Nanobody design against a Ferrimonas thioredoxin-like protein

This site on a thiol-disulfide isomerase or thioredoxin from Ferrimonas posed a problem of mixed chemistry. A tryptophan and several aliphatic side chains offered nonpolar surface to bury, but among them lay glutamates and asparagines, which are costly to cover without a polar partner. Every structure and ranking below came from computation, and none from experiment.

Target sequence: MKLRPLLLSLTLAACSLPIHSLASNLPKVYPTGDPIEKPMIMTKFVEFSNARKPPELIFDDRQGKPVSMNQYQGKVTLINIWASWCGPCIKELPAMRQLEQDYAHKNLKVVPVSIDELSPDEVYNVLANYQLDDIDSLFDKEHSMNGVMPVNVVPATYVLDSNGNLVGFVRGYLDWEDKDVAPYLDQLIDKYTHLNPITP

Starting nanobody: QVQLVESGGGLVQAGGSLRLSCAASGYTSSIGKMGWYRQAPGKERELVAGIIRIVGFTYYADSVKGRFTISRDNAKNTVYLQMNSLKPEDTAVYYCAAISLGGSINRYWGQGTQVTVSS

Residues were numbered sequentially along each chain, without an antibody numbering scheme. In the starting model, the binder's CDR1 and CDR3 met the target's Trp85, while CDR2 lay mainly along the target helix carrying Asn125, Val126, Asn129 and Tyr130. All replacements were in the binder, and each candidate was compared with the parent sequence, the best design up to that point.

1. Val55 to Ile and Phe57 to Leu in CDR2, with Arg107 to Gln in CDR3, ranked far lower. The model could not place the binder reliably. In the parent sequence, Val55 and Phe57 had covered the target helix and Arg107 had formed a salt bridge with the target's Glu117. Neutral glutamine could not supply that charge, though any of the replacements might have been responsible.

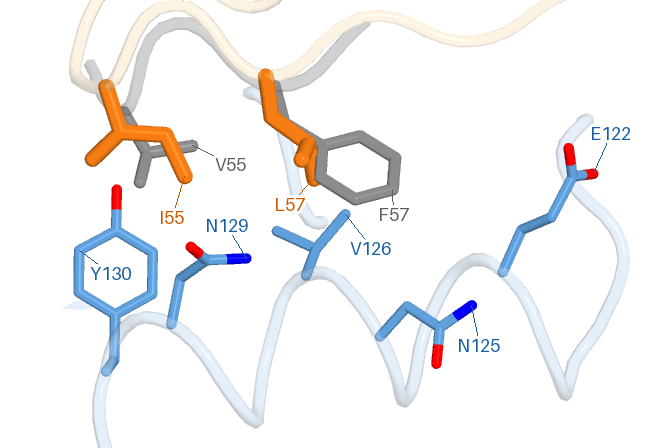
Phe57 to Leu and Val55 to Ile, overlaid on the parent pose near Asn125, Val126, Asn129 and Tyr130, with old side chains gray, new ones orange and target residues blue. Each close-up shows one of several predicted models, with close polar atoms joined by dashes; only those that persist from model to model count as bonds in the text.

2. Gly32 to Tyr in CDR1 and Tyr59 to Trp in CDR2 together ranked far worse, and no dependable pose emerged. Gly32 had only grazed the target's Trp85, and Tyr59 had rested on its Leu118. Both replacements added bulk, so crowding was a possible cause.

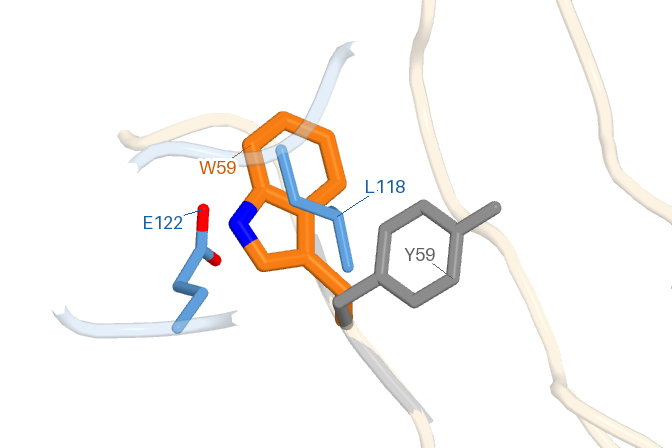
Tyr59 to Trp, overlaid on the parent pose beside the target's Leu118 and Glu122.

3. With Lys33 to Tyr in CDR1, plus Gly103 to Asn and Ser104 to Gly in CDR3, the candidate ranked much lower. Its placement was uncertain. Lys33 had lain against the target's Trp85, while the other two had brushed its Val153. A rigid ring in place of lysine, or a relocated glycine, could have disturbed the loops.

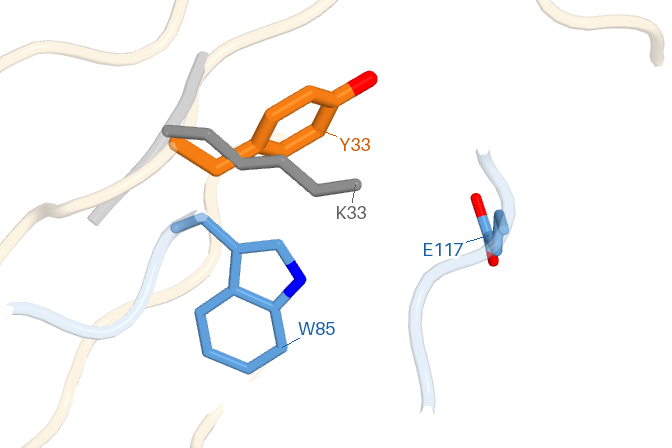
Lys33 to Tyr, overlaid on the parent pose near the target's Trp85 and Glu117.

4. Gly32 to Ser with Arg107 to Tyr also ranked far lower, leaving no trustworthy complex to inspect. Tyrosine removed the positive charge that had paired with the target's Glu117, and serine restricted the backbone beside its Trp85. The two effects could not be separated.

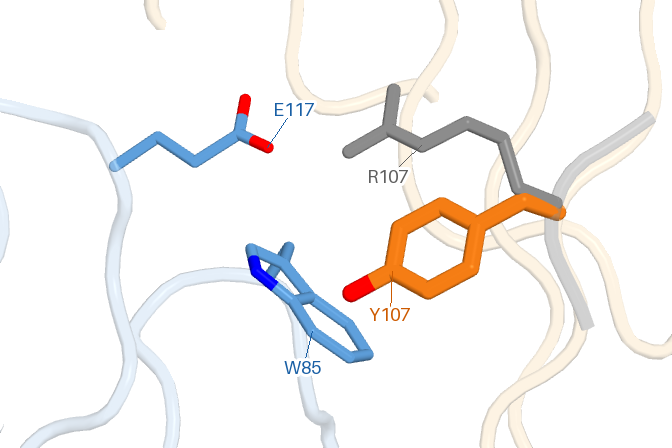
Arg107 to Tyr, overlaid on the parent pose near the target's Trp85 and Glu117.

5. Ile52 to Thr and Tyr59 to Leu, both in CDR2, ranked much worse. The pose was again unresolved. Ile52 had sat against the target's Ser84, Trp85 and Val126, and Tyr59 against its Leu118. Both new side chains were smaller and may have left that surface poorly covered.

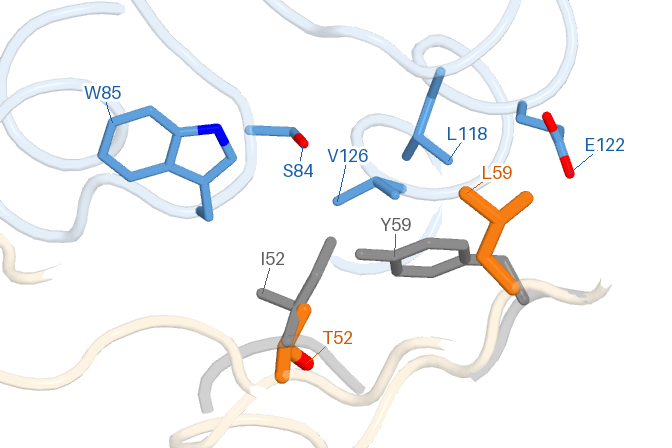
Ile52 to Thr and Tyr59 to Leu, overlaid on the parent pose near the target's Ser84, Trp85, Leu118 and Val126.

6. Ile99 to Leu, alone in CDR3, ranked higher. Both isomers lay against the target's Trp85, so the contacts did not explain the gain. Moving the branch point away from the backbone may have improved the fit to the indole ring. This candidate became the parent sequence.

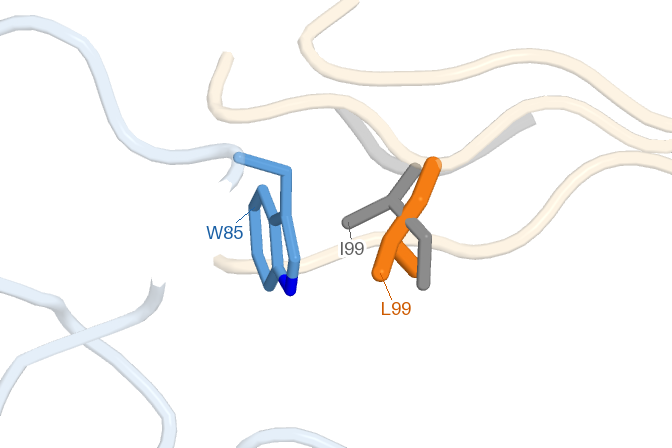
Ile99 to Leu beside the target's Trp85.

7. Gly56 to Asp and Phe57 to Tyr in CDR2 ranked better. Tyrosine kept the ring's packing on the target's Asn125 and Val126, and it also reached the target's Glu122, packing against it and forming a hydrogen bond. A hydroxyl donor suited that carboxylate. Position 56 made no lasting contact before or after. Both replacements were carried forward.

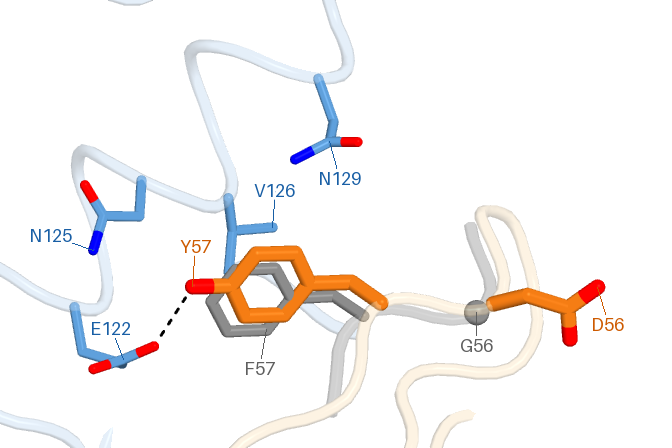
Phe57 to Tyr and Gly56 to Asp near the target's Glu122, Asn125, Val126 and Asn129.

8. Tyr57 to Phe, with Asp56 left in place, ranked lower. The ring still covered the target's Asn125 and Val126, but its contact with Glu122 disappeared. This reversal isolated the hydroxyl and supported a role for the hydrogen bond in the previous gain. Tyr57 stayed.

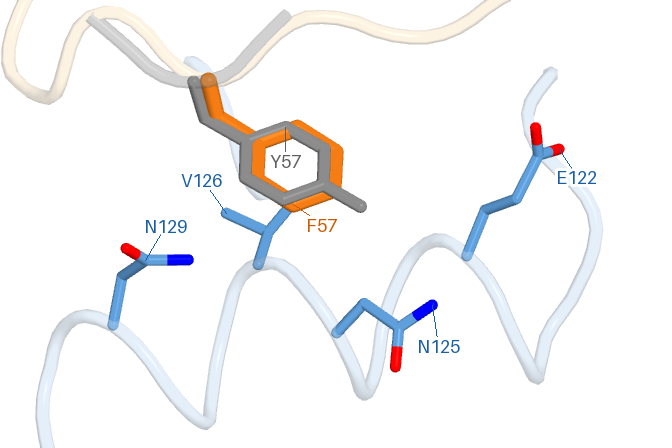
Tyr57 to Phe near the target's Glu122, Asn125 and Val126.

9. The candidate with Ile54 to Leu in CDR2 and Gly102 to Leu in CDR3 ranked higher. Leu54 kept contact with the target's Tyr130 but gave up Gly87, and Leu102 found no steady partner. The binder's neighbouring Leu101 traded the target's Trp85 for Pro88 and Val154. Repacking of CDR3 may have helped, though neither replacement could be credited alone. Both entered the parent sequence.

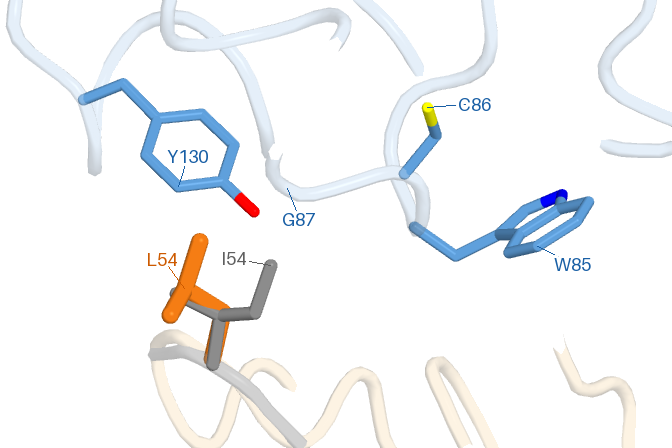
Ile54 to Leu near the target's Trp85, Cys86, Gly87 and Tyr130.

10. Lys33 to Met with Gly103 to Trp ranked worse. Methionine still lay on the target's Trp85, and the large tryptophan only skimmed Val153. The binder's framework Tyr37 gained a hydrogen bond to the target's Glu117, and its Ile105 gained contact with Val153, so the contacts gave no clear reason for the decline. Losing a positive charge near Glu117 was one possibility.

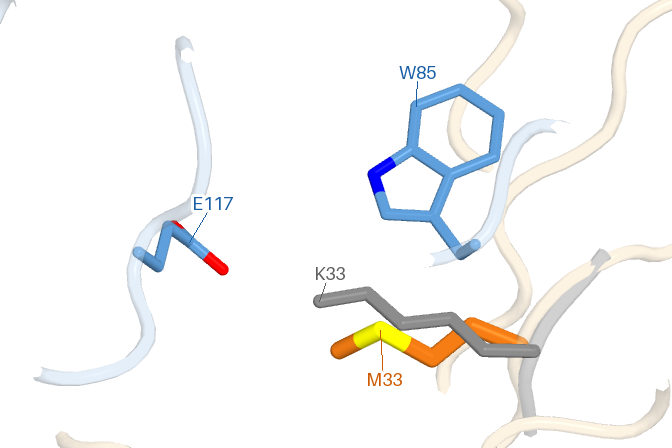
Lys33 to Met beside the target's Trp85 and Glu117.

11. Arg53 to Leu in CDR2, combined with Ser100 to Ala and Asn106 to Ser in CDR3, ranked better. Positions 53 and 106 had no stable target contact in either form, and position 100 remained at the fringe of the target's Trp85. Any benefit was probably indirect, perhaps through loop shape. This became the parent sequence, and in its model the binder's Lys33 formed a salt bridge with the target's Glu117.

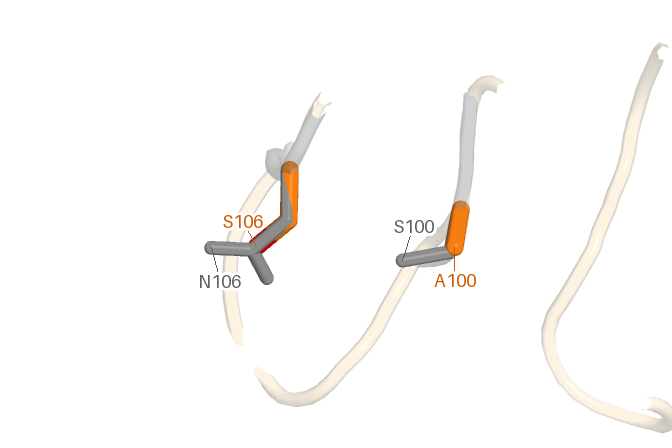
Ser100 to Ala and Asn106 to Ser, with no target residue close enough to be drawn.

12. Ile52 to Met and Tyr59 to His ranked far lower. Methionine kept the target's Ser84, Trp85 and Val126 and added Leu118, which histidine also touched. Elsewhere, the binder's Lys33 lost its salt bridge to Glu117, and its Leu54 left Tyr130. The new shapes may have shifted the binder enough to spoil neighbouring interactions.

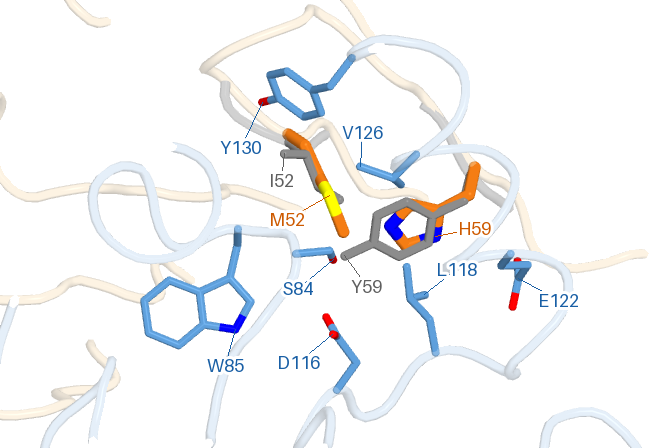
Ile52 to Met and Tyr59 to His near the target's Ser84, Trp85, Leu118 and Val126.

13. Ile52 to Thr, this time alone, ranked far worse. Threonine held none of isoleucine's contacts with the target's Ser84, Trp85 and Val126, and the binder's Leu101 came away from Pro88. The shorter, more polar side chain apparently could not fill this largely nonpolar spot. That loss might also have sufficed to explain candidate 5.

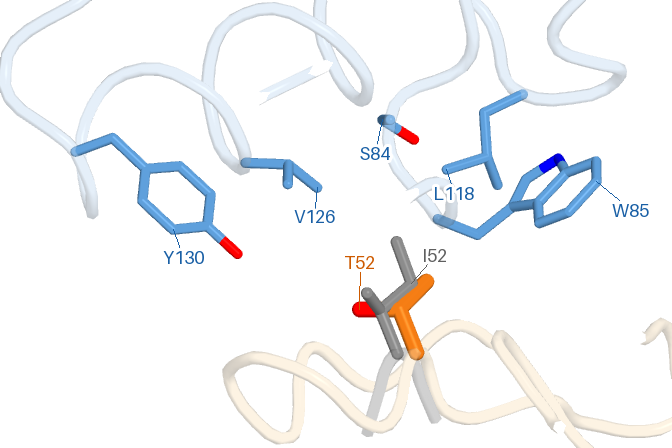
Ile52 to Thr near the target's Ser84, Trp85 and Val126.

14. For Tyr57 to Asn with Arg107 to Lys, the rank was much lower. Asparagine kept the target's Val126 and hydrogen-bonded to Asn129, but gave up Glu122 and Asn125. Lys107, despite its charge, no longer held the target's Glu117, perhaps for want of arginine's reach. The binder's Lys33 lost Glu117 too, while its Ile52 and Leu54 slipped off the target helix.

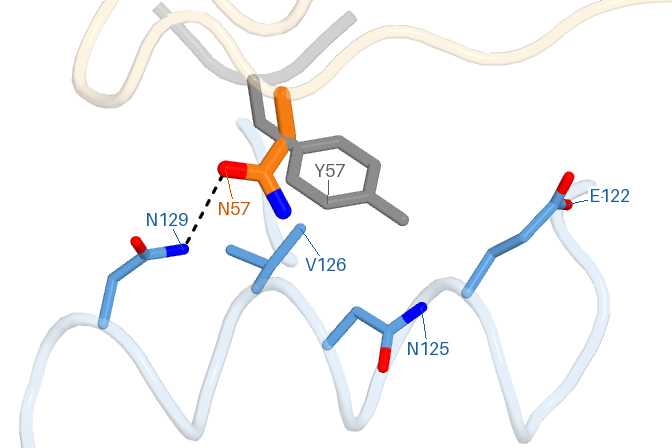
Tyr57 to Asn near the target's Glu122, Asn125, Val126 and Asn129.

15. Gly32 to Ser and Leu54 to Phe ranked far worse. Serine now packed against the target's Trp85, and phenylalanine extended beyond Tyr130 to Trp85, Cys86 and Gly87. The broader contact did not account for the result. Strain from the larger ring, or from losing glycine's flexibility, was possible.

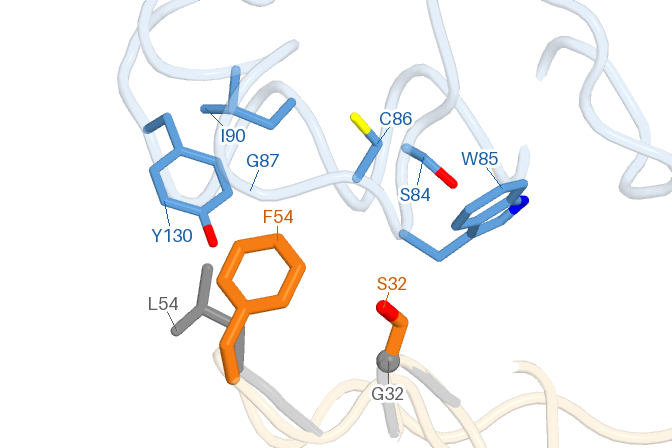
Leu54 to Phe and Gly32 to Ser near the target's Trp85, Cys86, Gly87 and Tyr130, with the old binder laid onto the new pose.

16. Lys33 to Phe, paired with Ala100 to Glu, ranked much lower. Phenylalanine covered the target's Trp85 but could not form the salt bridge to Glu117, and Glu100 remained peripheral, adding negative charge near an acidic site. The binder's Leu54 and Leu101 lost Tyr130 and Pro88, respectively. New hydrogen bonds, from its Tyr37 to Glu117 and from its Gly103 backbone to Val154, evidently did not compensate, nor did a contact between its Tyr59 and Glu122.

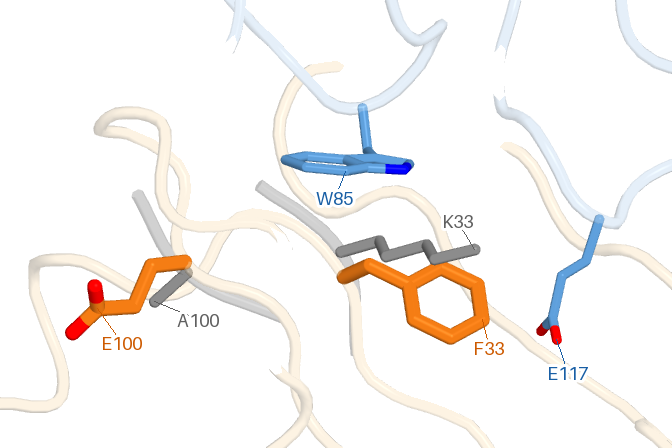
Lys33 to Phe and Ala100 to Glu near the target's Trp85 and Glu117.

17. Leu54 to Val with Val55 to Gln ranked far lower. The shorter valine scarcely reached the target's Tyr130. Glutamine left Asn129, packed on Val126 and Tyr130, and hydrogen-bonded to Tyr130 and the Ser84 backbone. Meanwhile, the binder's Ile52 lost Val126 and its Leu101 lost Pro88. The polar bonds seemed a poor exchange for nonpolar packing.

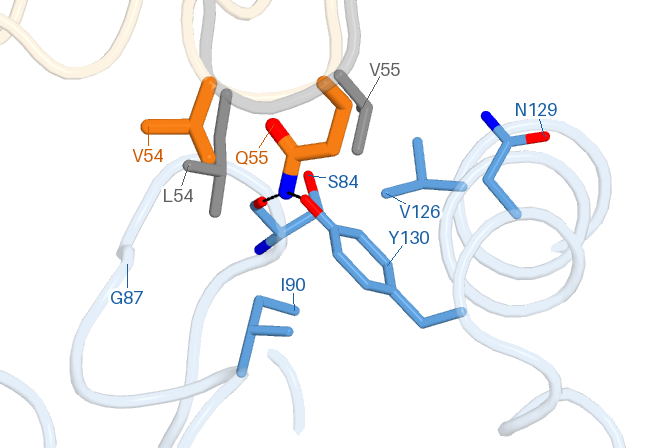
Val55 to Gln and Leu54 to Val near the target's Ser84, Val126, Asn129 and Tyr130.

18. Tyr59 to Gln and Ile105 to Leu in CDR3 ranked much worse. Glutamine still touched the target's Leu118. Leucine kept Trp85 and the backbone hydrogen bond with Asn152, but lost Val154. The binder's Lys33 released Glu117, and its Tyr37 hydrogen-bonded there instead. Loss of either the ring or isoleucine's particular shape could have loosened the fit.

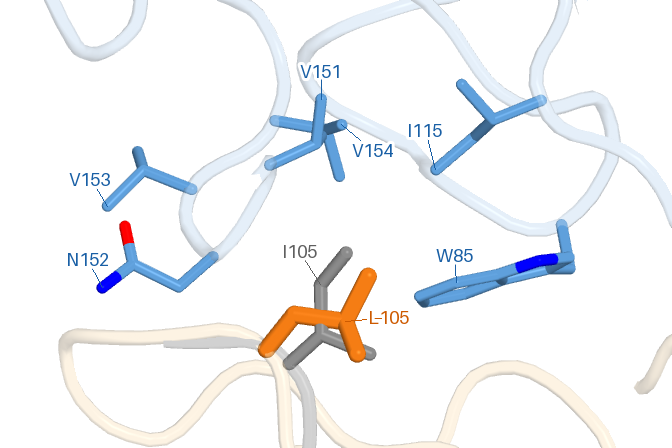
Ile105 to Leu near the target's Trp85, Asn152, Val153 and Val154.

Candidate 11 was the best overall, ranking far higher than the start, with a confidently predicted interface. It carried Leu53, Leu54, Asp56, Tyr57, Leu99, Ala100, Leu102 and Ser106.

Final nanobody: QVQLVESGGGLVQAGGSLRLSCAASGYTSSIGKMGWYRQAPGKERELVAGIILLVDYTYYADSVKGRFTISRDNAKNTVYLQMNSLKPEDTAVYYCAALALLGSISRYWGQGTQVTVSS

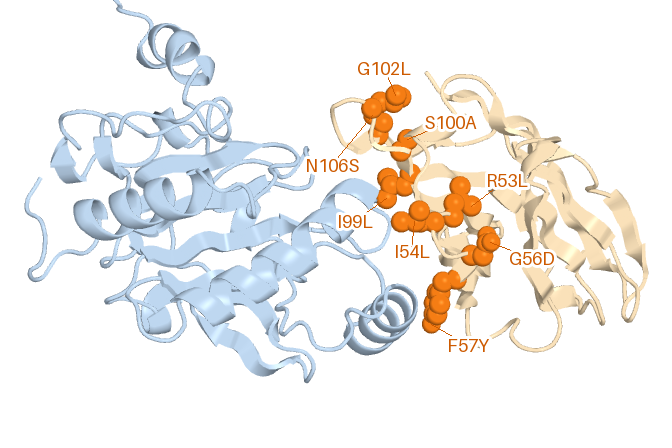
The whole final complex, with the target pale blue, the binder pale orange and side chains that differ from the start as orange spheres.

The predictions favored a binder that surrounded the target's Trp85 with aliphatic surface from Ile52, Leu99, Leu101, Ile105 and the stem of Lys33. Leu101 also covered the target's Cys86 and Pro88, and Ile105 joined its backbone to Asn152. Along the target helix, they favored Leu54 and Val55 against Tyr130, and a tyrosine at 57 able to both pack and hydrogen-bond to Glu122. Tyr59 covered the target's Leu118, while Lys33 and Arg107 supplied positive charge to its Glu117.

The clearest things to avoid were threonine at binder position 52 and loss of the hydroxyl at 57, each tested alone. Every candidate that replaced Gly32, Lys33, Val55, Tyr59, Ile105 or Arg107 also ranked lower, although those replacements always came with others. Overall, the predictions favored close nonpolar fit with partners for the target's glutamates, and extra bulk or new hydrogen bonds did not make up for disturbing that arrangement.